Interviewer: What is the target, and where does the binder sit?

Designer: It is a transcription regulator PadR N-terminal domain-containing protein from the TACK group. The site spans helices and neighbouring strands, mixing aromatic and positively charged side chains. A 93-residue minibinder meets it mainly through binder helices 4 and 5.

Interviewer: The target sequence is: MTRPKRETEKVEDLVWKDLAPYIILALLEKEPLHGYGVKKKILELSHAKMGSTTIYAIIYSLMKLGLVEGVWQDRRKVYKLTDKGKYVLDISRKAISQTITA

The starting binder is: ESVFARYVELLIEYLRENGLDDLADQMARYFGDPGTSLAEAAYEFLSSLTDEQEDIFLDVLFEFVQEMRDAGDDFVDRFFFAMMRGNAADYLD

A model of the two together, with the target as the first chain:
């Protein structure tokens, strides 16, 4: 049985969908992760339901942009930030901080 | 529809080429069922995977997407891009 969403949950879902790429970059700044590790940390941070396919599609998009790279270790891919990814994350973080505090 | 089925067959062969015959066979069984739609087959197949199998499959899936795009066929890439955008709209309505 699924309860109706509260207004705060609806707003959180909106923010999560638009900010997920930024959040994934921030997670990978802390440490390289398997896709499973990214999924777990996203679920810990949000009640928004984001499917595994969507999370991996976002990672793939970040790789296309050169912000993330993946290296096969055995049968799993480990994802980490590139130098470009670190730069983009840093700029994005500063821009968001300046906008919110202005 | 039949175009999407073509890419399913290509993905199954890609799995075999990468030594993932068990996953390829499993995928072929779900998508080979004439009584189910492609969407139903995809849902049932993904639901049948363990967490480890899902991680392996999704990593390989997006390698396949990249390789198709590198070969000049961006159909699958554009499909996943459209899918991501469609999900954002669902929460606004």
């Amino acid at each position: 049985m699924t309860r109706p969403k509260r207004e705060t949950e609806k707003v959180e879902d909106l923010v999560w969908k638009d900010l997920a790429p930024y959040i994934i970059l921030a997670l990978l700044e802390k440490e390289p992760l398997h896709g499973y590790g990214v999924k777990k940390k996203i679920l810990e941070l949000s009640h928004a339901k984001m499917g595994s396919t969507t999370i991996y599609a976002i990672i793939y998009s970040l790789m296309k942009l050169g912000l993330v790279e993946g290296v096969w270790q055995d049968r799993r891919k480990v994802y980490k930030l590139t130098d470009k990814g670190k730069y983009v994350l840093d700029i994005s973080r500063k821009a968001i901080s300046q906008t919110i505090t202005a | 529809e039949s175009v999407f089925a073509r890419y399913v067959e290509l993905l199954i062969e890609y799995l075999r080429e990468n030594g993932l015959d068990d996953l390829a066979d499993q995928m072929a069984r779900y998508f080979g069922d004439p009584g189910t739609s492609l969407a139903e087959a995809a849902y049932e197949f993904l639901s049948s995977l363990t967490d480890e199998q899902e991680d392996i499959f999704l990593d390989v899936l997006f390698e396949f997407v990249q390789e198709m795009r590198d070969a000049g066929d961006d159909f699958v890439d554009r499909f996943f891009f459209a899918m991501m955008r469609g999900n954002a709209a669902d929460y606004l309505d």

Designer: Every structure and binding outcome here is computed, not measured. Each design mutates the incumbent, the best binder so far, and is compared with it.

Interviewer: Tell me what L20R/D55L/D59M does to affinity for the target.

Designer: It lowers predicted affinity sharply, leaving no reliable pose. On binder helix 4, D55 forms salt bridges with target K39 and R76, while D59 hydrogen-bonds to target Y79 and the K77 backbone. Leucine and methionine cannot supply those bonds, but with loop residue L20 also changing, no single mutation takes the blame.

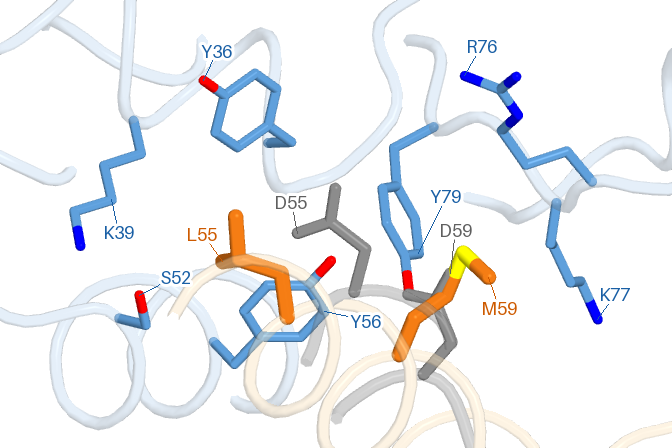
D55L and D59M, with old side chains gray, new ones orange, and target residues including K39, R76, K77 and Y79 blue. Here and below, any dashes link polar atoms that lie close in one sampled model; the text counts only contacts that most of the models share.

Interviewer: I'm thinking about L20A for the binder. Worth it?

Designer: Probably not; binding is predicted to fall. L20 only grazes target R75, and alanine makes no lasting contact. The binder shifts, and its D59 gives up target W72 and the K77 backbone while gaining bonds to Y56 and R76, so the cost may be indirect.

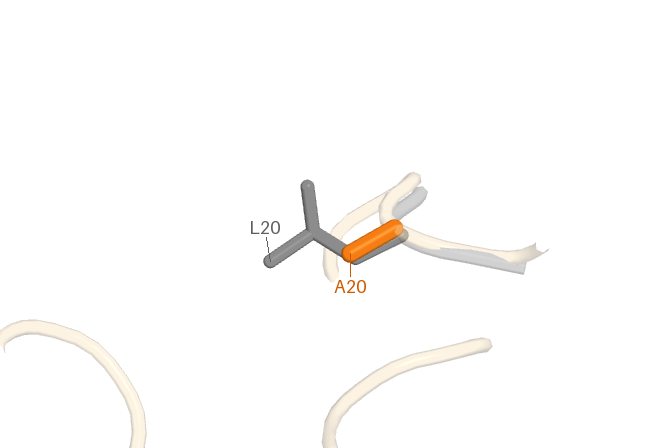
L20A, with the old binder laid onto the new pose and no target residue near enough to draw.

Interviewer: How would L46F/D77S/A88V change the binder's engagement with the target?

Designer: It greatly weakens modelled engagement, and the placement becomes uncertain. Binder L46 and A88 have little contact to lose, but D77 on helix 5 hydrogen-bonds to target Y60 and pairs with K64. Losing that charge is a plausible cause, though it isn't isolated.

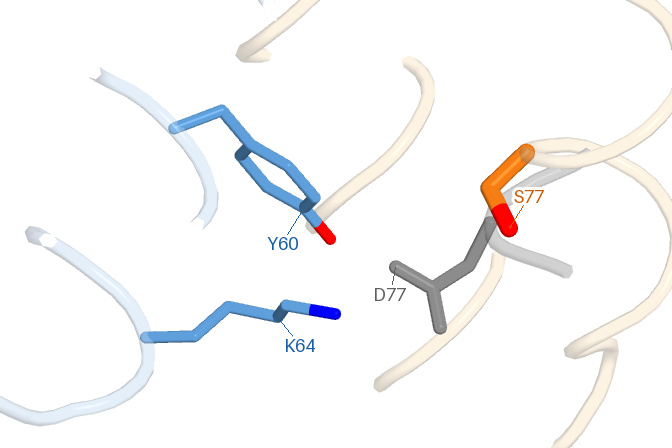
D77S, laid onto the earlier pose beside target Y60 and K64.

Interviewer: What does F62Q/E63Y/R69H do to affinity?

Designer: Predicted affinity drops steeply, with no dependable pose. Binder F62 rests against target Y56, A57 and Y60, and E63 pairs with target K77. Giving up a hydrophobic ring and a salt bridge probably outweighs any relief from removing binder R69's positive charge near target K64.

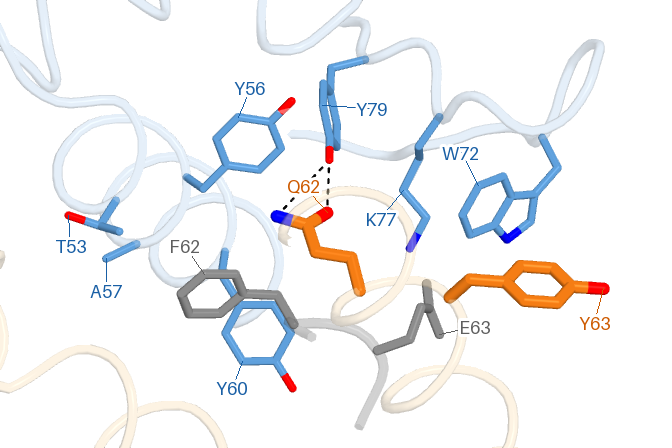
F62Q and E63Y among target Y56, A57, Y60, W72 and K77.

Interviewer: Is E63W alone worth it?

Designer: Probably not; weaker binding is expected, and the pose is unresolved. The binder's glutamate lies against target W72 while forming its salt bridge to K77. Tryptophan is bulkier and uncharged, which suggests that an aromatic neighbour for target W72 cannot replace that pairing.

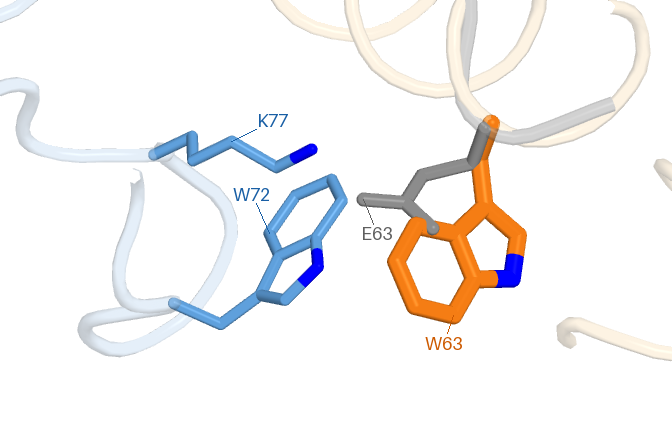
E63W, overlaid on the earlier pose beside target W72 and K77.

Interviewer: How would L58Q change engagement?

Designer: It weakens predicted engagement severely, and no convincing pose remains. L58, on binder helix 4, nestles against target S52, T53 and Y56. Those residues carry hydroxyls, yet the spot appears to prefer a nonpolar side chain to an amide that is costly to bury.

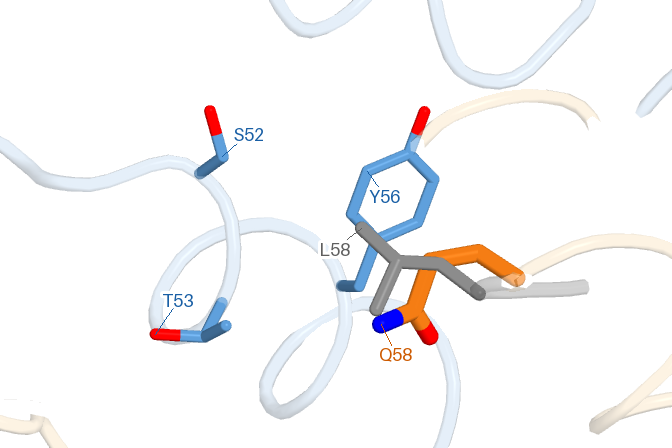
L58Q with target S52, T53 and Y56.

Interviewer: Tell me what F62Y/E63V/A88W does to affinity.

Designer: Computed affinity is far lower. The binder gains a hydroxyl at a packed position, loses the charge that pairs with target K77, and adds bulk on helix 5. Without a trustworthy pose, the contacts cannot say which matters most.

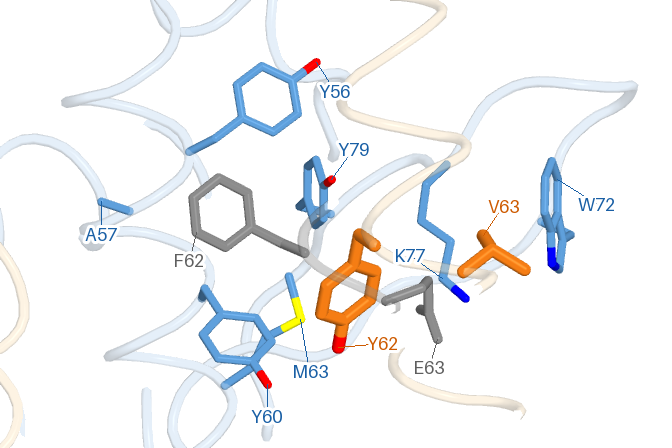
F62Y and E63V near target Y56, Y60, M63, W72 and K77.

Interviewer: I'm thinking about D59Y. Worth it?

Designer: Probably not; binding is predicted to fall a long way, with no settled pose. Binder D59 tucks against target W72 and K77, bonding to the K77 backbone and Y79. A large tyrosine probably cannot reproduce that compact carboxylate's geometry.

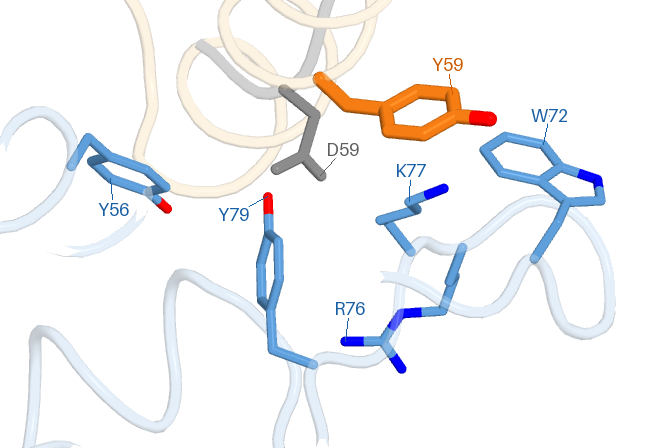
D59Y with target Y56, W72, R76, K77 and Y79.

Interviewer: How would V60H change engagement?

Designer: It strengthens predicted engagement, and this design becomes the incumbent. Valine on binder helix 4 hardly reaches target W72, whereas histidine lies against both W72 and R75. Its longer, flat side chain seems to extend the interface. Binder D55 and I56 also gain packing against target R76.

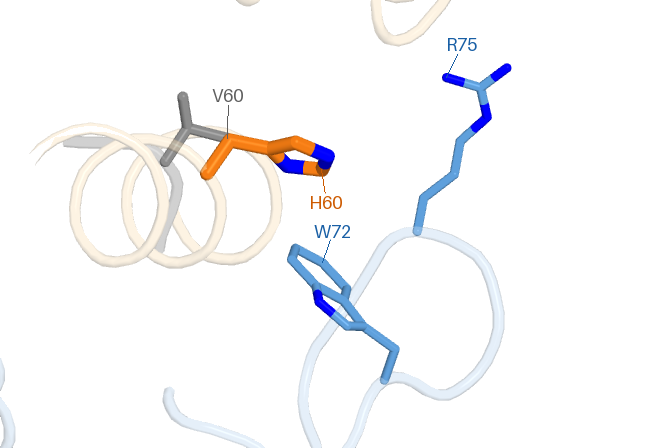
V60H beside target W72 and R75.

Interviewer: With binder H60 in place, what does D59Y do to affinity?

Designer: It again lowers predicted affinity drastically and leaves the placement uncertain. The binder's aspartate is now surrounded by target W72, R76, K77 and Y79, with the same hydrogen bonds. The neighbouring histidine apparently cannot compensate for its removal.

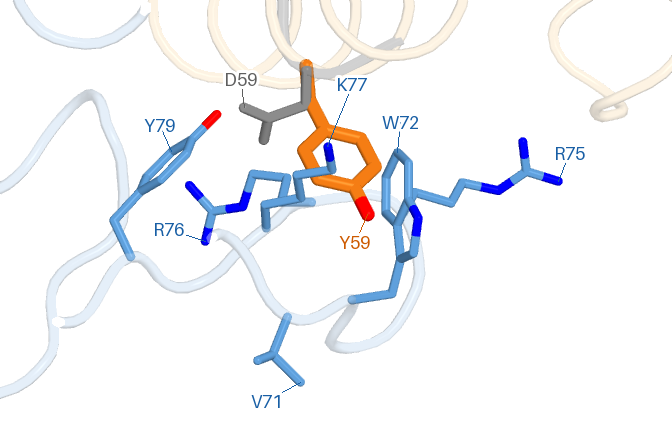
D59Y, laid onto the earlier pose near target W72, R75, R76, K77 and Y79.

Interviewer: Would A88E be worth it?

Designer: Not for binding; essentially no change is expected, so the incumbent stays. On binder helix 5, alanine skims target T54 and A57, and glutamate merely skims T53 and T54. Binder Y91 picks up target M50 while binder E54 loses its salt bridge to target K39, perhaps an even trade.

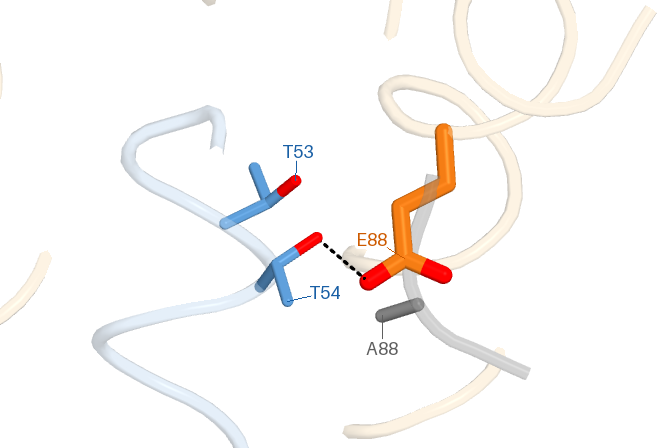
A88E near target T53 and T54, with the old binder laid onto the new pose.

Interviewer: How would E54D/V65E/L92Q change engagement?

Designer: Modelled engagement is much weaker. The shorter binder D54 hydrogen-bonds to target S52 instead of pairing with K39. Binder E65 keeps little of valine's contact with target Y60, and binder Q92 loses leucine's hold on target A57. Making those hydrophobic positions polar plausibly contributes.

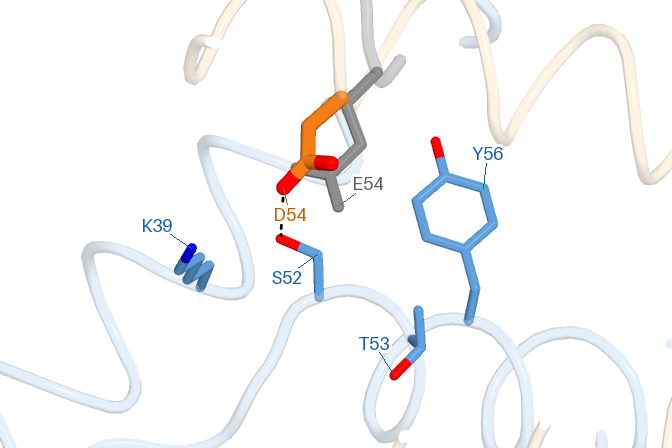
E54D with target K39, S52, T53 and Y56.

Interviewer: Tell me what D93Q does to affinity.

Designer: It raises predicted affinity and joins V60H in the incumbent. This is the binder's last residue, and neither side chain holds a steady contact with the target. A negative charge disappears, but the contacts don't explain the gain.

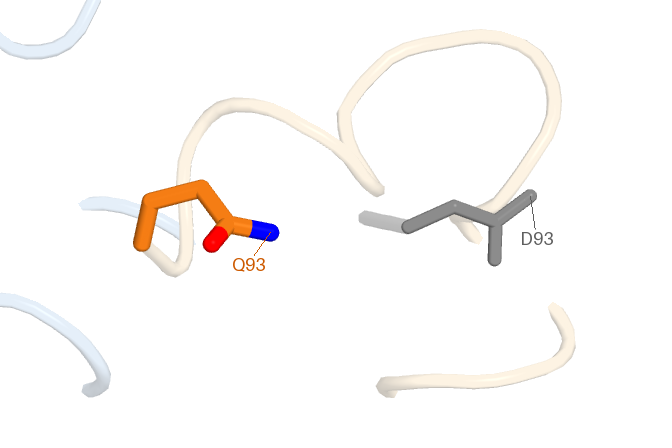
D93Q, with the old binder laid onto the new pose and no target residue close enough to show.

Interviewer: I'm considering V65T. Worth it?

Designer: Probably not; predicted binding falls. Threonine on binder helix 4 keeps valine's packing against target Y60 and even adds a hydrogen bond to it. However, binder D51, E54 and L58 lose contacts with target Y36, K39 and S52, respectively. The new bond and some extra packing elsewhere seem not to repay that.

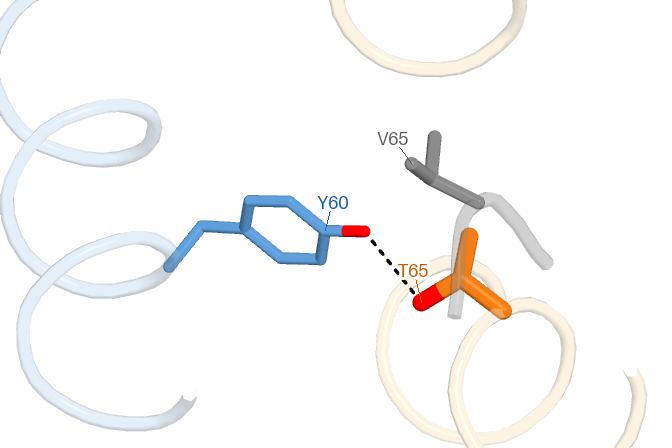
V65T beside target Y60.

Interviewer: How would D55F/F62I/M84L change engagement?

Designer: It strengthens predicted engagement, and all three mutations enter the incumbent. Binder F55 trades aspartate's hydrogen bonds and its salt bridge to target R76 for packing against G35, Y36, S52 and Y56. Binder I62 keeps target Y56 and Y60, leaves A57, and reaches M63 and Y79. Binder L84 settles against target T53 and A57, where methionine made only glancing contact.

The pose shifts too, with binder D59 gaining a hydrogen bond to target Y56 and binder D51 leaving target Y36. Better nonpolar fit may explain the gain, but no one mutation can claim it.

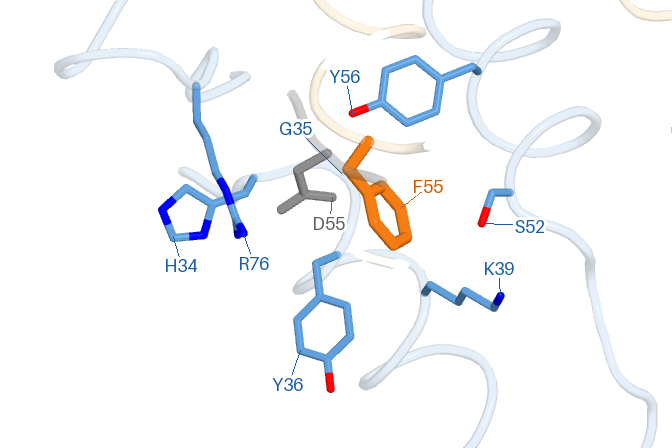
D55F among target G35, Y36, K39, S52, Y56 and R76.

Interviewer: What does R69K/F81L/A88V do to affinity?

Designer: It lowers computed affinity. Binder K69 avoids arginine's close approach to target K64, but on helix 5, L81 loses phenylalanine's contacts with target A57 and Y60. Binder V88 keeps target T54 and lets go of T53. Thinner packing along that helix is a likely reason.

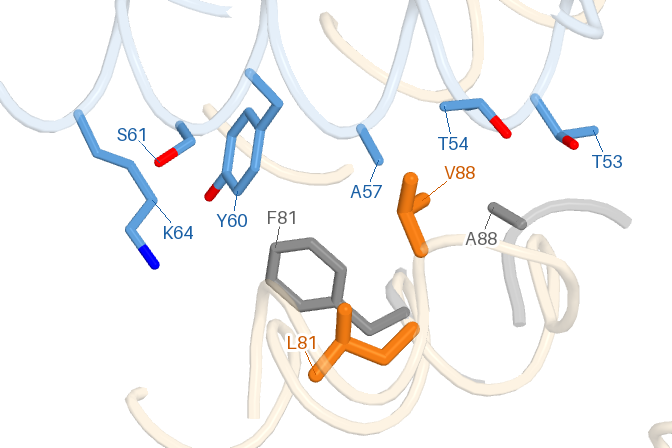
A88V and F81L with target T53, T54, A57 and Y60.

Interviewer: I'm thinking about L84W. Worth it?

Designer: Probably not; a large fall in binding is predicted. Tryptophan keeps target A57 and reaches P21 and I58, but leaves T53. Meanwhile binder F81 loses target A57 and Y60, and binder N87 loses its packing against target T53. The big ring seems to displace its neighbours.

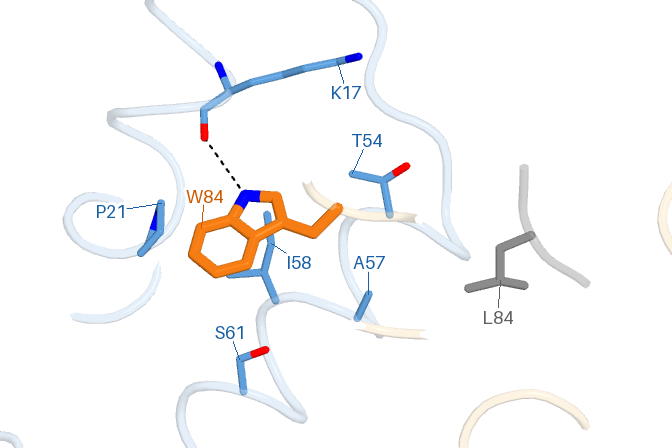
L84W near target P21, A57 and I58, with the old binder laid onto the new pose.

Interviewer: Which design comes out best overall?

Designer: The one carrying D55F/V60H/F62I/M84L/D93Q. It is predicted to bind far better than the start, with a confidently modelled interface. Its sequence is: ESVFARYVELLIEYLRENGLDDLADQMARYFGDPGTSLAEAAYEFLSSLTDEQEFIFLDHLIEFVQEMRDAGDDFVDRFFFAMLRGNAADYLQ

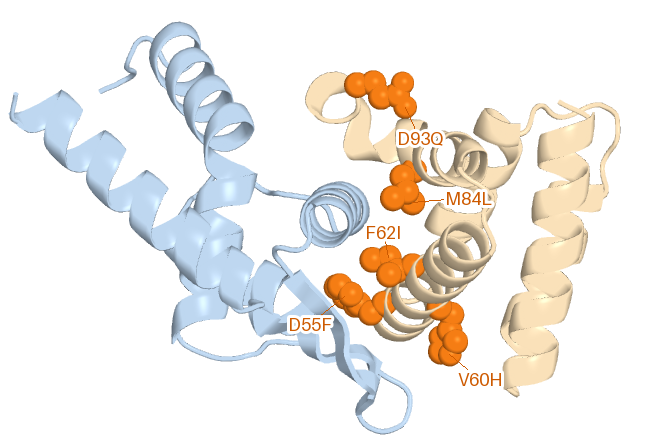
The whole final complex, with the target pale blue, the binder pale orange, and side chains that differ from the start as orange spheres.

Interviewer: So what does this target want from a binder?

Designer: The predictions favor hydrophobic packing around precise polar anchors. On binder helix 4, F55, L58, I62 and V65 cover the surface around target Y36, Y56 and Y60. Facing the target's strands, they favor a compact aspartate at binder position 59 for the target K77 backbone and Y79, glutamate at 63 for the K77 charge, and histidine at 60 against target W72.

On binder helix 5, acidic D77 meets target Y60 and K64, while aromatic F80 and F81 and medium-sized L84 gather around target A57, joined by binder loop residue L92. Several of these roles rest only on contacts or grouped mutations. The clearest things to avoid, from single mutations in the binder, are glutamine at 58, tyrosine at 59 and tryptophan at 84, with smaller predicted costs for tryptophan at 63, threonine at 65 and alanine at 20.